Substitutions in a nanobody against a putative zinc ribbon protein

The starting design was a 120-residue nanobody that lay across a largely nonpolar face of its target, a putative zinc ribbon domain-containing protein from bacteria. All structures and outcomes here are computed, and none has been tested by experiment. Numbering is sequential along each chain.

Target: MDKSYKNCQSCGMPMKKDPNKGGTNSDGTKSLLYCSYCYCNGKFTQPDFTVNEMKNFCKGKMKEMGFPGFLAGIFTSGIPKLERWKKQ

Starting nanobody: QVQLQESGGGSVQAGGSLRLSCVASGSTFSKKFYDWYRQAPGKQRELVAGITNSGTTAYGDFVKGRFTISRDNAKNTVYLQMDSLKPEDTAVYYCAAIEVDGGWPTDRYWGHGTQVTVSS

Backbone model:
Amino acid sequence: MDKSYKNCQSCGMPMKKDPNKGGTNSDGTKSLLYCSYCYCNGKFTQPDFTVNEMKNFCKGKMKEMGFPGFLAGIFTSGIPKLERWKKQ
Amino acid sequence: QVQLQESGGGSVQAGGSLRLSCVASGSTFSKKFYDWYRQAPGKQRELVAGITNSGTTAYGDFVKGRFTISRDNAKNTVYLQMDSLKPEDTAVYYCAAIEVDGGWPTDRYWGHGTQVTVSS
Repeated sequence: MDKSYKNCQSCGMPMKKDPNKGGTNSDGTKSLLYCSYCYCNGKFTQPDFTVNEMKNFCKGKMKEMGFPGFLAGIFTSGIPKLERWKKQ
Repeated sequence: QVQLQESGGGSVQAGGSLRLSCVASGSTFSKKFYDWYRQAPGKQRELVAGITNSGTTAYGDFVKGRFTISRDNAKNTVYLQMDSLKPEDTAVYYCAAIEVDGGWPTDRYWGHGTQVTVSS
């Protein structure tokens, strides 16, 4: 019935790697679309991010994990296709 | 978990060619990204090339079109074709496997390395 995603539809991280198993909707239930780092109480924690700001934020996290910038660019190239960002 | 075994290293004269191979075992080969890194004595390990599960490639700036990464999913093998080799390419070359989930890197595994020596 309701579609669930394997990856956060805001940042792309695997939902199963989210220790909270999803963000929270305004009614307190778990989001089927967004991870807890991106979504709380029915709202995005970074409500004013553009898709490019999200890509840059995720690249920064990947550089902290030891991946060079151009590999981080490859890893983040799918973010614009996620549900949060593909309205239009 | 993934085990990686590099081969194909050796000594070659400047201008020569070598093809490195990295055979992966363990988990599903076709779903992972793979990288080649190198480390010369006294230097930090640096990225040479990477390849995604869909075949998209990226190269370090020093490669300048001389090296080509490829993968053969049927043989669970990643290759690095190295042409126009220079003495400064002398290093231990490492294969790395990257677990990916929805495009997000989750874990990285290293091989043991293979020595490449380029004589002037």

CDR3 made most of the contacts. Its Trp104 lay between the target's Cys11 to Pro14 loop and the helix bearing Cys58 and Met62, while Ile98 and Pro105 met target Phe67 and Phe75. Binder Asp101 formed a salt bridge with target Lys16, and binder Arg108 hydrogen-bonded to the backbone of target Gly66. Outside CDR3, binder Phe33 touched target Phe75, and binder Leu47 and Ala58 covered the patch around target Phe70.

Think of the first mutant, Y59D, as neutral for predicted binding. Tyr59 in CDR2 had only grazed target Phe70, so there was probably little to lose, although the mutant could not be placed reliably. The parent sequence was kept.

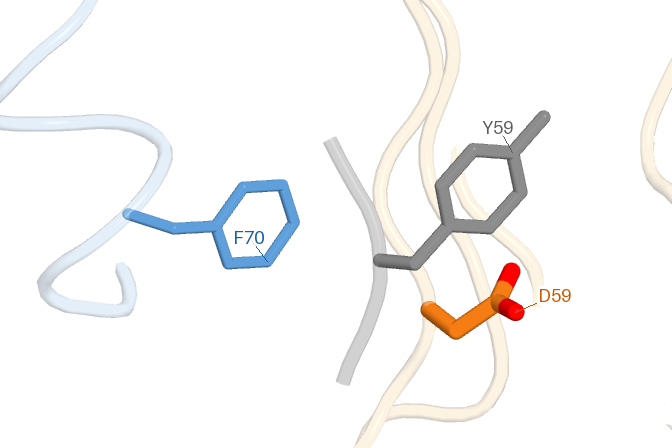
Y59D beside target Phe70, with the old side chain gray, the new one orange and target residues blue. The close-ups each come from a single predicted structure, whose polar contacts are dashed; the discussion ignores those that don't recur across predictions.

In the models, G103D appeared to be neutral too. Gly103 in CDR3 had just brushed target Phe75. The aspartate mutant's pose was uncertain, and it was not kept.

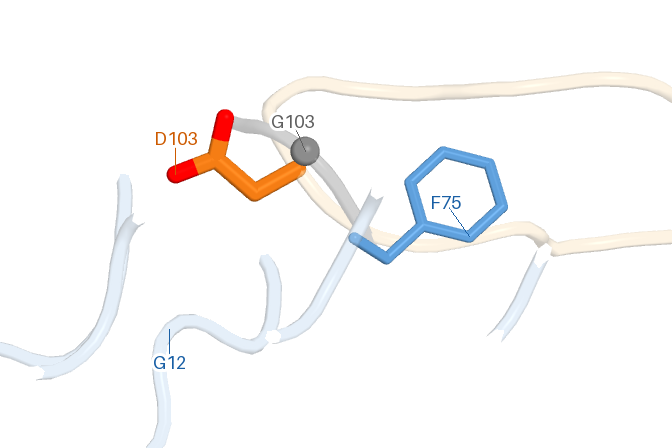
G103D with target Gly12 and Phe75.

Owing to G102D+P105M, the predicted complex weakened. Binder Gly102 had skimmed target Asn7 and Gly12, while Pro105 had nestled against Met62, Phe67 and Phe75. No dependable pose emerged, and the loss could not be assigned to either substitution.

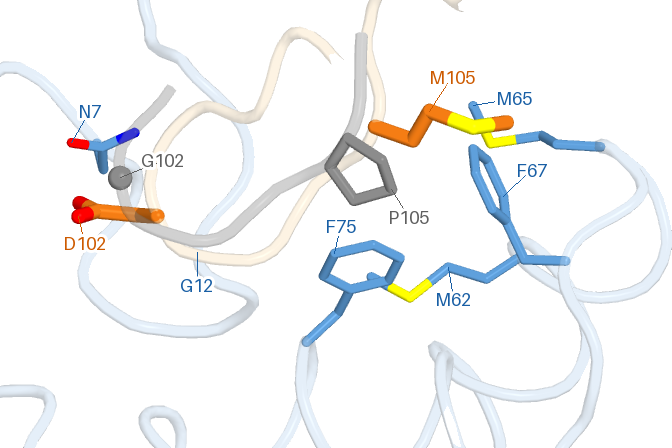
G102D+P105M laid onto the parent's pose, with target Asn7, Gly12, Met62, Phe67 and Phe75.

P105L alone was a downgrade to predicted binding and left the pose unresolved. Leucine is nonpolar like the target residues around binder position 105, but it lacks the ring with which proline restrains the backbone and may have shaped CDR3.

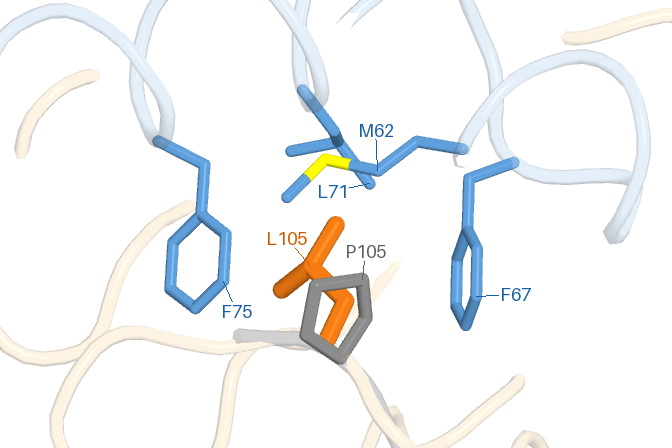
P105L with target Met62, Phe67, Leu71 and Phe75.

P105V also appeared to compromise binding in the models, again without a clear pose. Valine is close to proline in size, so excess bulk seemed an insufficient explanation for the losses at this binder position.

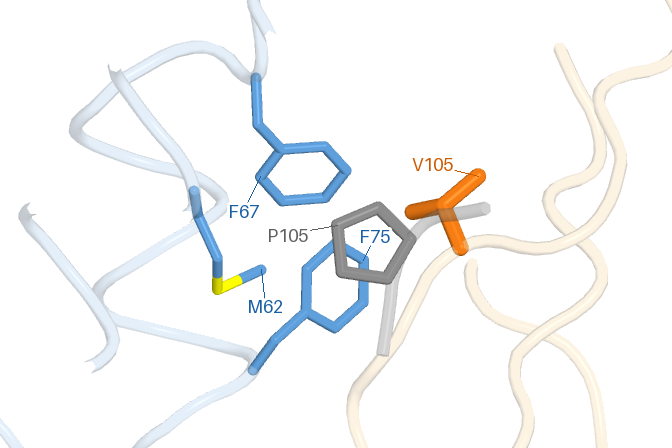
P105V with target Met62, Phe67 and Phe75.

With I98V, the predicted complex stayed about as strong as before. The shorter CDR3 side chain still reached target Phe67 but lost Phe75, a contact that seemed dispensable. The parent sequence retained isoleucine.

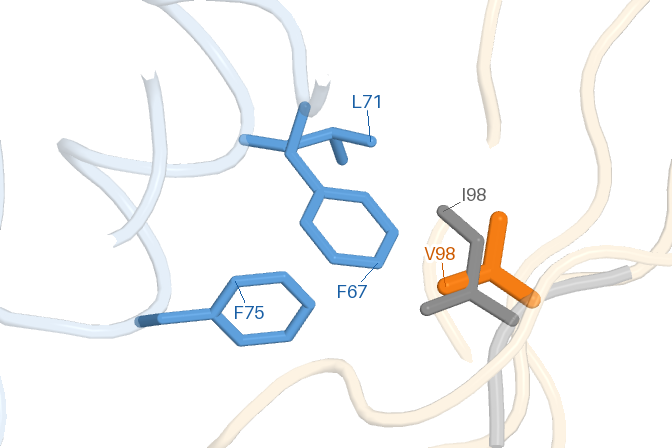
I98V with target Phe67, Leu71 and Phe75.

Think of R108Y as a downgrade to expected binding. Binder Arg108 had rested on target Phe67 while hydrogen-bonding to the Gly66 backbone. The mutant's placement was doubtful, but a rigid tyrosine may have been unable to do both jobs.

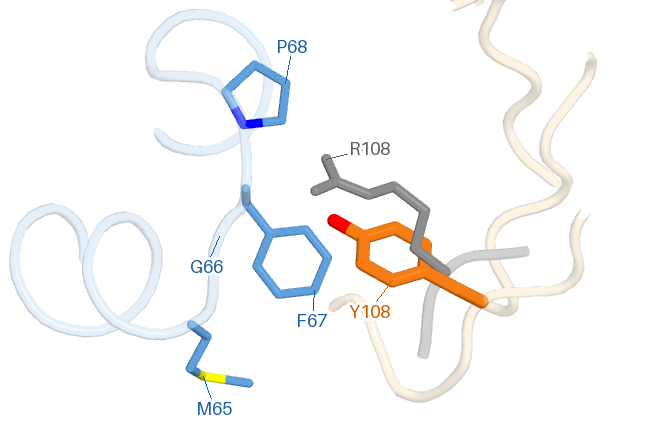
R108Y with target Met65, Gly66, Phe67 and Pro68.

Y59A appeared neutral in the calculations and was set aside. Alanine gave up the binder's faint touch on target Phe70 and made no consistent contact. Together with Y59D, this suggested that the tyrosine contributed little.

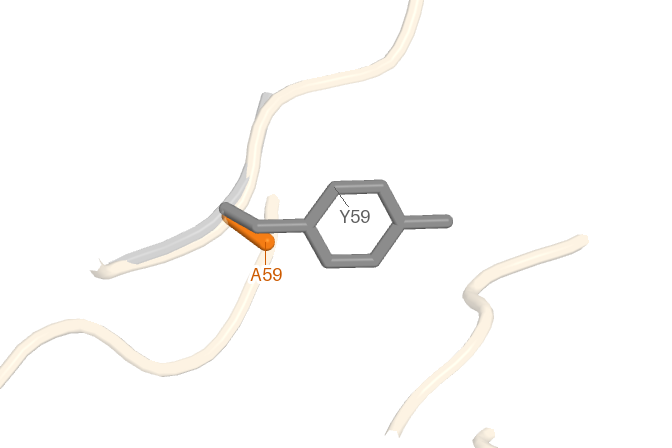
Y59A, with the old binder laid onto the new pose and no target residue near enough to draw.

Owing to G103L, the modelled complex strengthened. Where glycine had hardly met the target, binder Leu103 pressed against Gly12, Gly78, Ile79 and Leu82 and formed a backbone-to-backbone hydrogen bond with Gly12. It probably filled a vacant nonpolar recess, an opportunity that aspartate had not exploited. Elsewhere, binder Thr52 gained target Ile74, and binder Trp104 lost target Pro14. This mutant became the parent sequence.

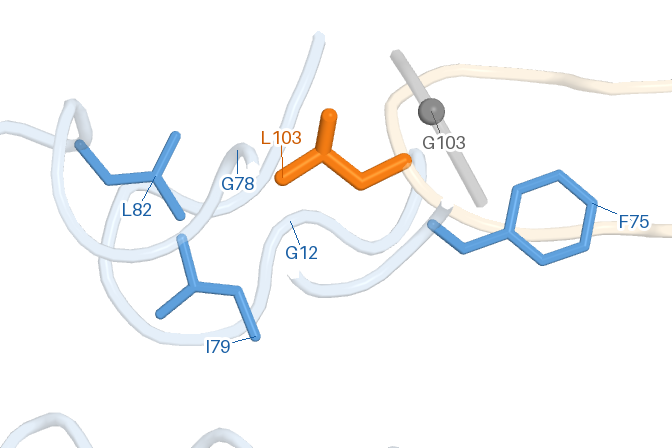
G103L with target Gly12, Phe75, Gly78, Ile79 and Leu82.

F33Y+G50D was an upgrade to predicted binding. In CDR1, Tyr33 kept target Phe75 and added Leu71. In CDR2, Asp50 lay against target Pro68, Phe70 and Leu71, where glycine had only brushed Phe70. Meanwhile binder Leu47 lost target Phe70, and binder Thr52 lost target Ile74. Wider coverage may have helped, though aspartate is an unusual partner for a nonpolar patch, and neither substitution was tried alone. Both entered the parent sequence.

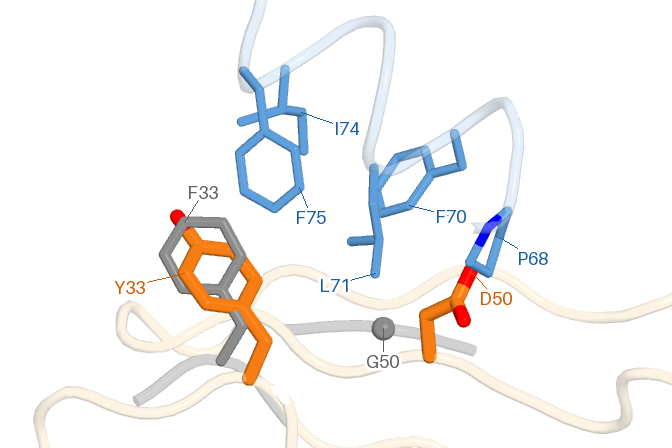
F33Y+G50D with target Pro68, Phe70, Leu71, Ile74 and Phe75.

L103Q appeared to compromise modelled binding severely, leaving no trustworthy pose. Glutamine is about leucine's size, but its polar amide was presumably a poor match for target Ile79 and Leu82. Binder position 103 seemed to reward nonpolar character rather than bulk alone.

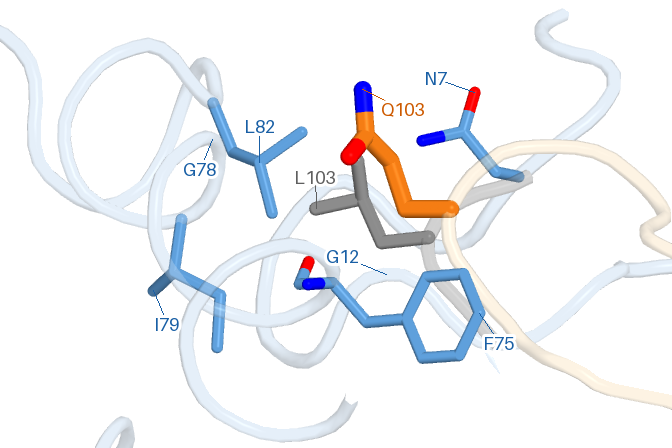
L103Q with target Gly12, Gly78, Ile79 and Leu82.

After D101E, the predicted complex held much as before. The binder's longer acid preserved both the salt bridge to target Lys16 and the contact with Pro14, perhaps because a flexible lysine can accommodate either length. Aspartate stayed in the parent sequence.

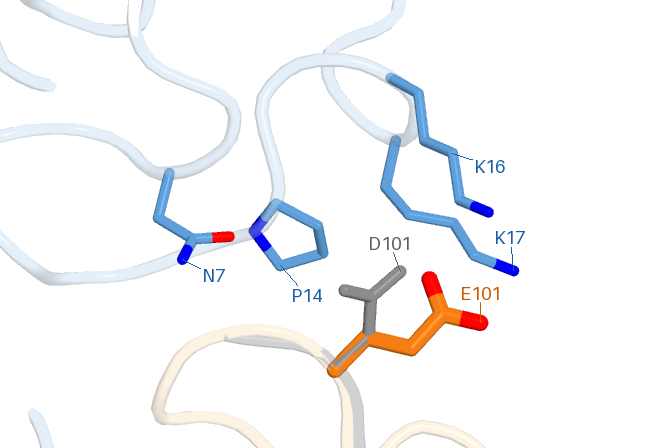
D101E with target Asn7, Pro14, Lys16 and Lys17.

Think of P105F as a large downgrade to predicted binding. An aromatic side chain might seem suited to target Phe67 and Phe75, but the mutant had no convincing pose. It removed the binder proline's restraint and probably crowded the site as well.

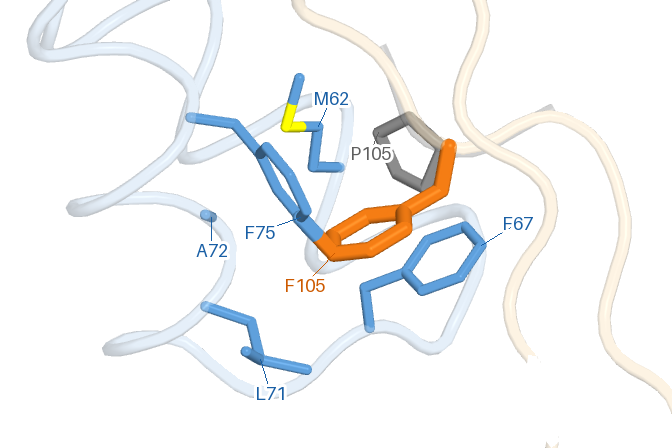
P105F with target Met62, Phe67, Leu71 and Phe75.

In the models, I98T appeared to impair binding. Binder Ile98 by then touched only target Phe67, and threonine kept that contact. Since the similarly shaped valine had been tolerated in an earlier parent, the likely cost was a hydroxyl placed against a nonpolar surface.

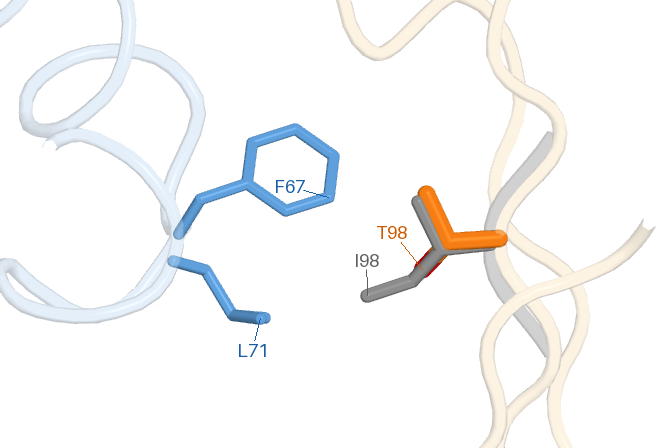
I98T with target Phe67 and Leu71.

Owing to D35N, the predicted complex strengthened greatly. This CDR1 position only skirted target Pro68 and Leu71 both before and after, so the contacts did not explain the gain. Removing a negative charge beside a nonpolar patch, and perhaps near the binder's own Asp50, was one plausible cause. The substitution joined the parent sequence.

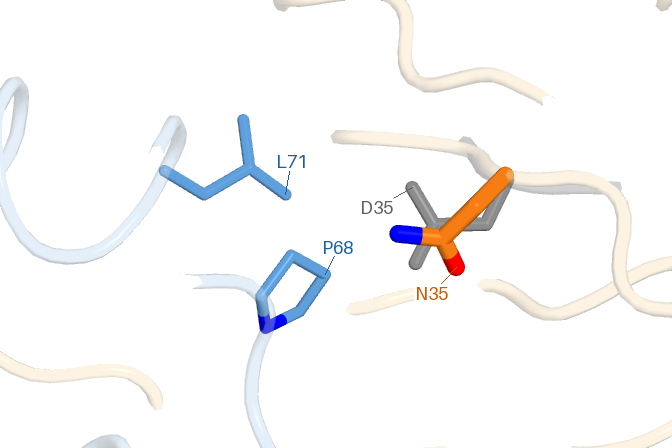
D35N with target Pro68 and Leu71.

P105Y was a steep downgrade to expected binding, and its pose could not be established. Like phenylalanine, tyrosine was probably too large to replace the binder's proline among target Met62, Phe67 and Phe75.

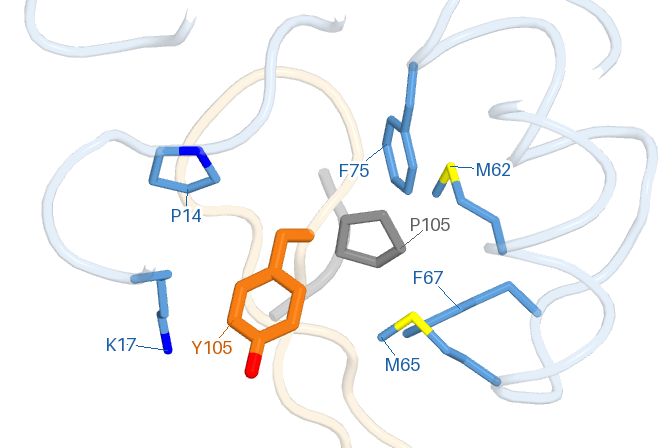
P105Y with target Met62, Met65, Phe67 and Phe75.

P105Y+D107S also appeared to damage modelled binding badly. Binder Asp107 had made only glancing contact with target Lys17, and serine there did not restore a reliable pose. P105Y had already produced a large loss alone, so the pair said little about position 107.

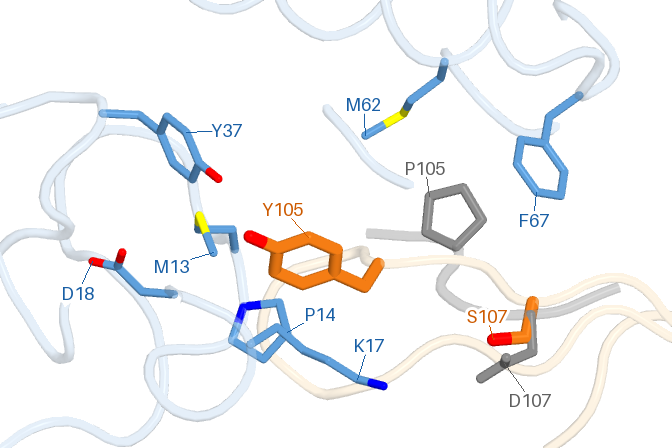
P105Y+D107S laid onto the parent's pose, with target Pro14, Lys17, Met62 and Phe67.

With T52H, the predicted complex weakened sharply. Thr52 in CDR2 had come to rest on target Phe70, whereas histidine held no lasting contact. The larger ring may not have fitted where the compact threonine did.

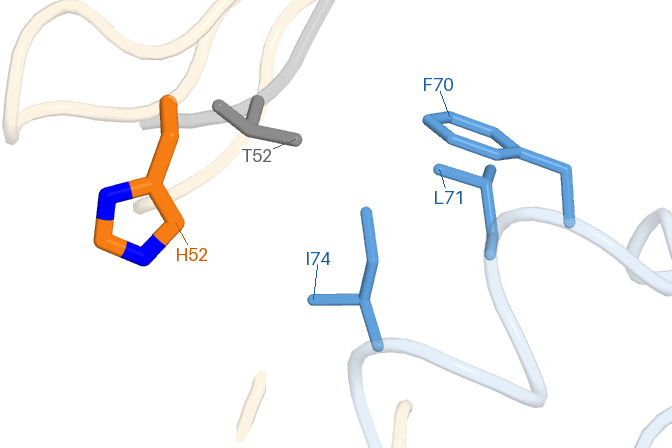
T52H with target Phe70, Leu71 and Ile74.

The best design overall carried F33Y+D35N+G50D+G103L. Its predicted binding was far better than that of the start, and its interface was modelled with confidence.

Final nanobody: QVQLQESGGGSVQAGGSLRLSCVASGSTFSKKYYNWYRQAPGKQRELVADITNSGTTAYGDFVKGRFTISRDNAKNTVYLQMDSLKPEDTAVYYCAAIEVDGLWPTDRYWGHGTQVTVSS

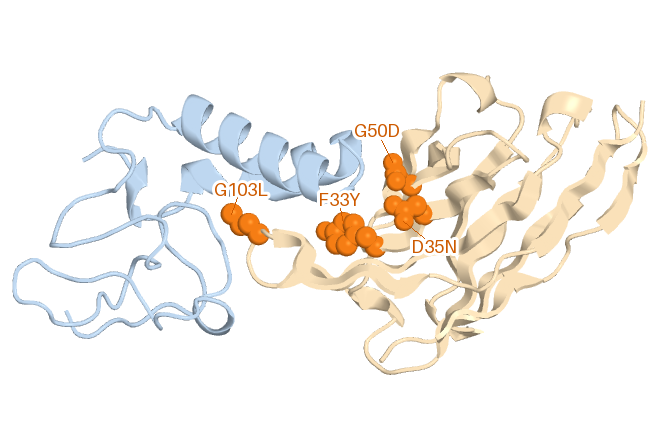
The final complex, with the target pale blue, the binder pale orange and the side chains changed from the start as orange spheres.

Against this target, the predictions favored a CDR3 with a nonpolar core. That meant leucine at binder position 103 against target Ile79 and Leu82, proline at 105 against Met62, Phe67 and Phe75, and isoleucine or valine at 98 against Phe67. Binder Trp104 was never varied, but it packed broadly, including against target Met13, Cys58, Met62 and Met65, and hydrogen-bonded to the Cys11 backbone. Around this core, the models accepted either acid at binder position 101 opposite target Lys16 and preferred arginine to tyrosine at 108.

Near target Pro68, Phe70 and Leu71, the predictions favored binder Tyr33 and Asp50 as a pair, a compact threonine at 52, and uncharged asparagine over aspartate at 35. Binder position 59 mattered little. They argued against polar side chains at 98 and 103, histidine at 52, and every replacement tried for Pro105, especially the aromatic ones.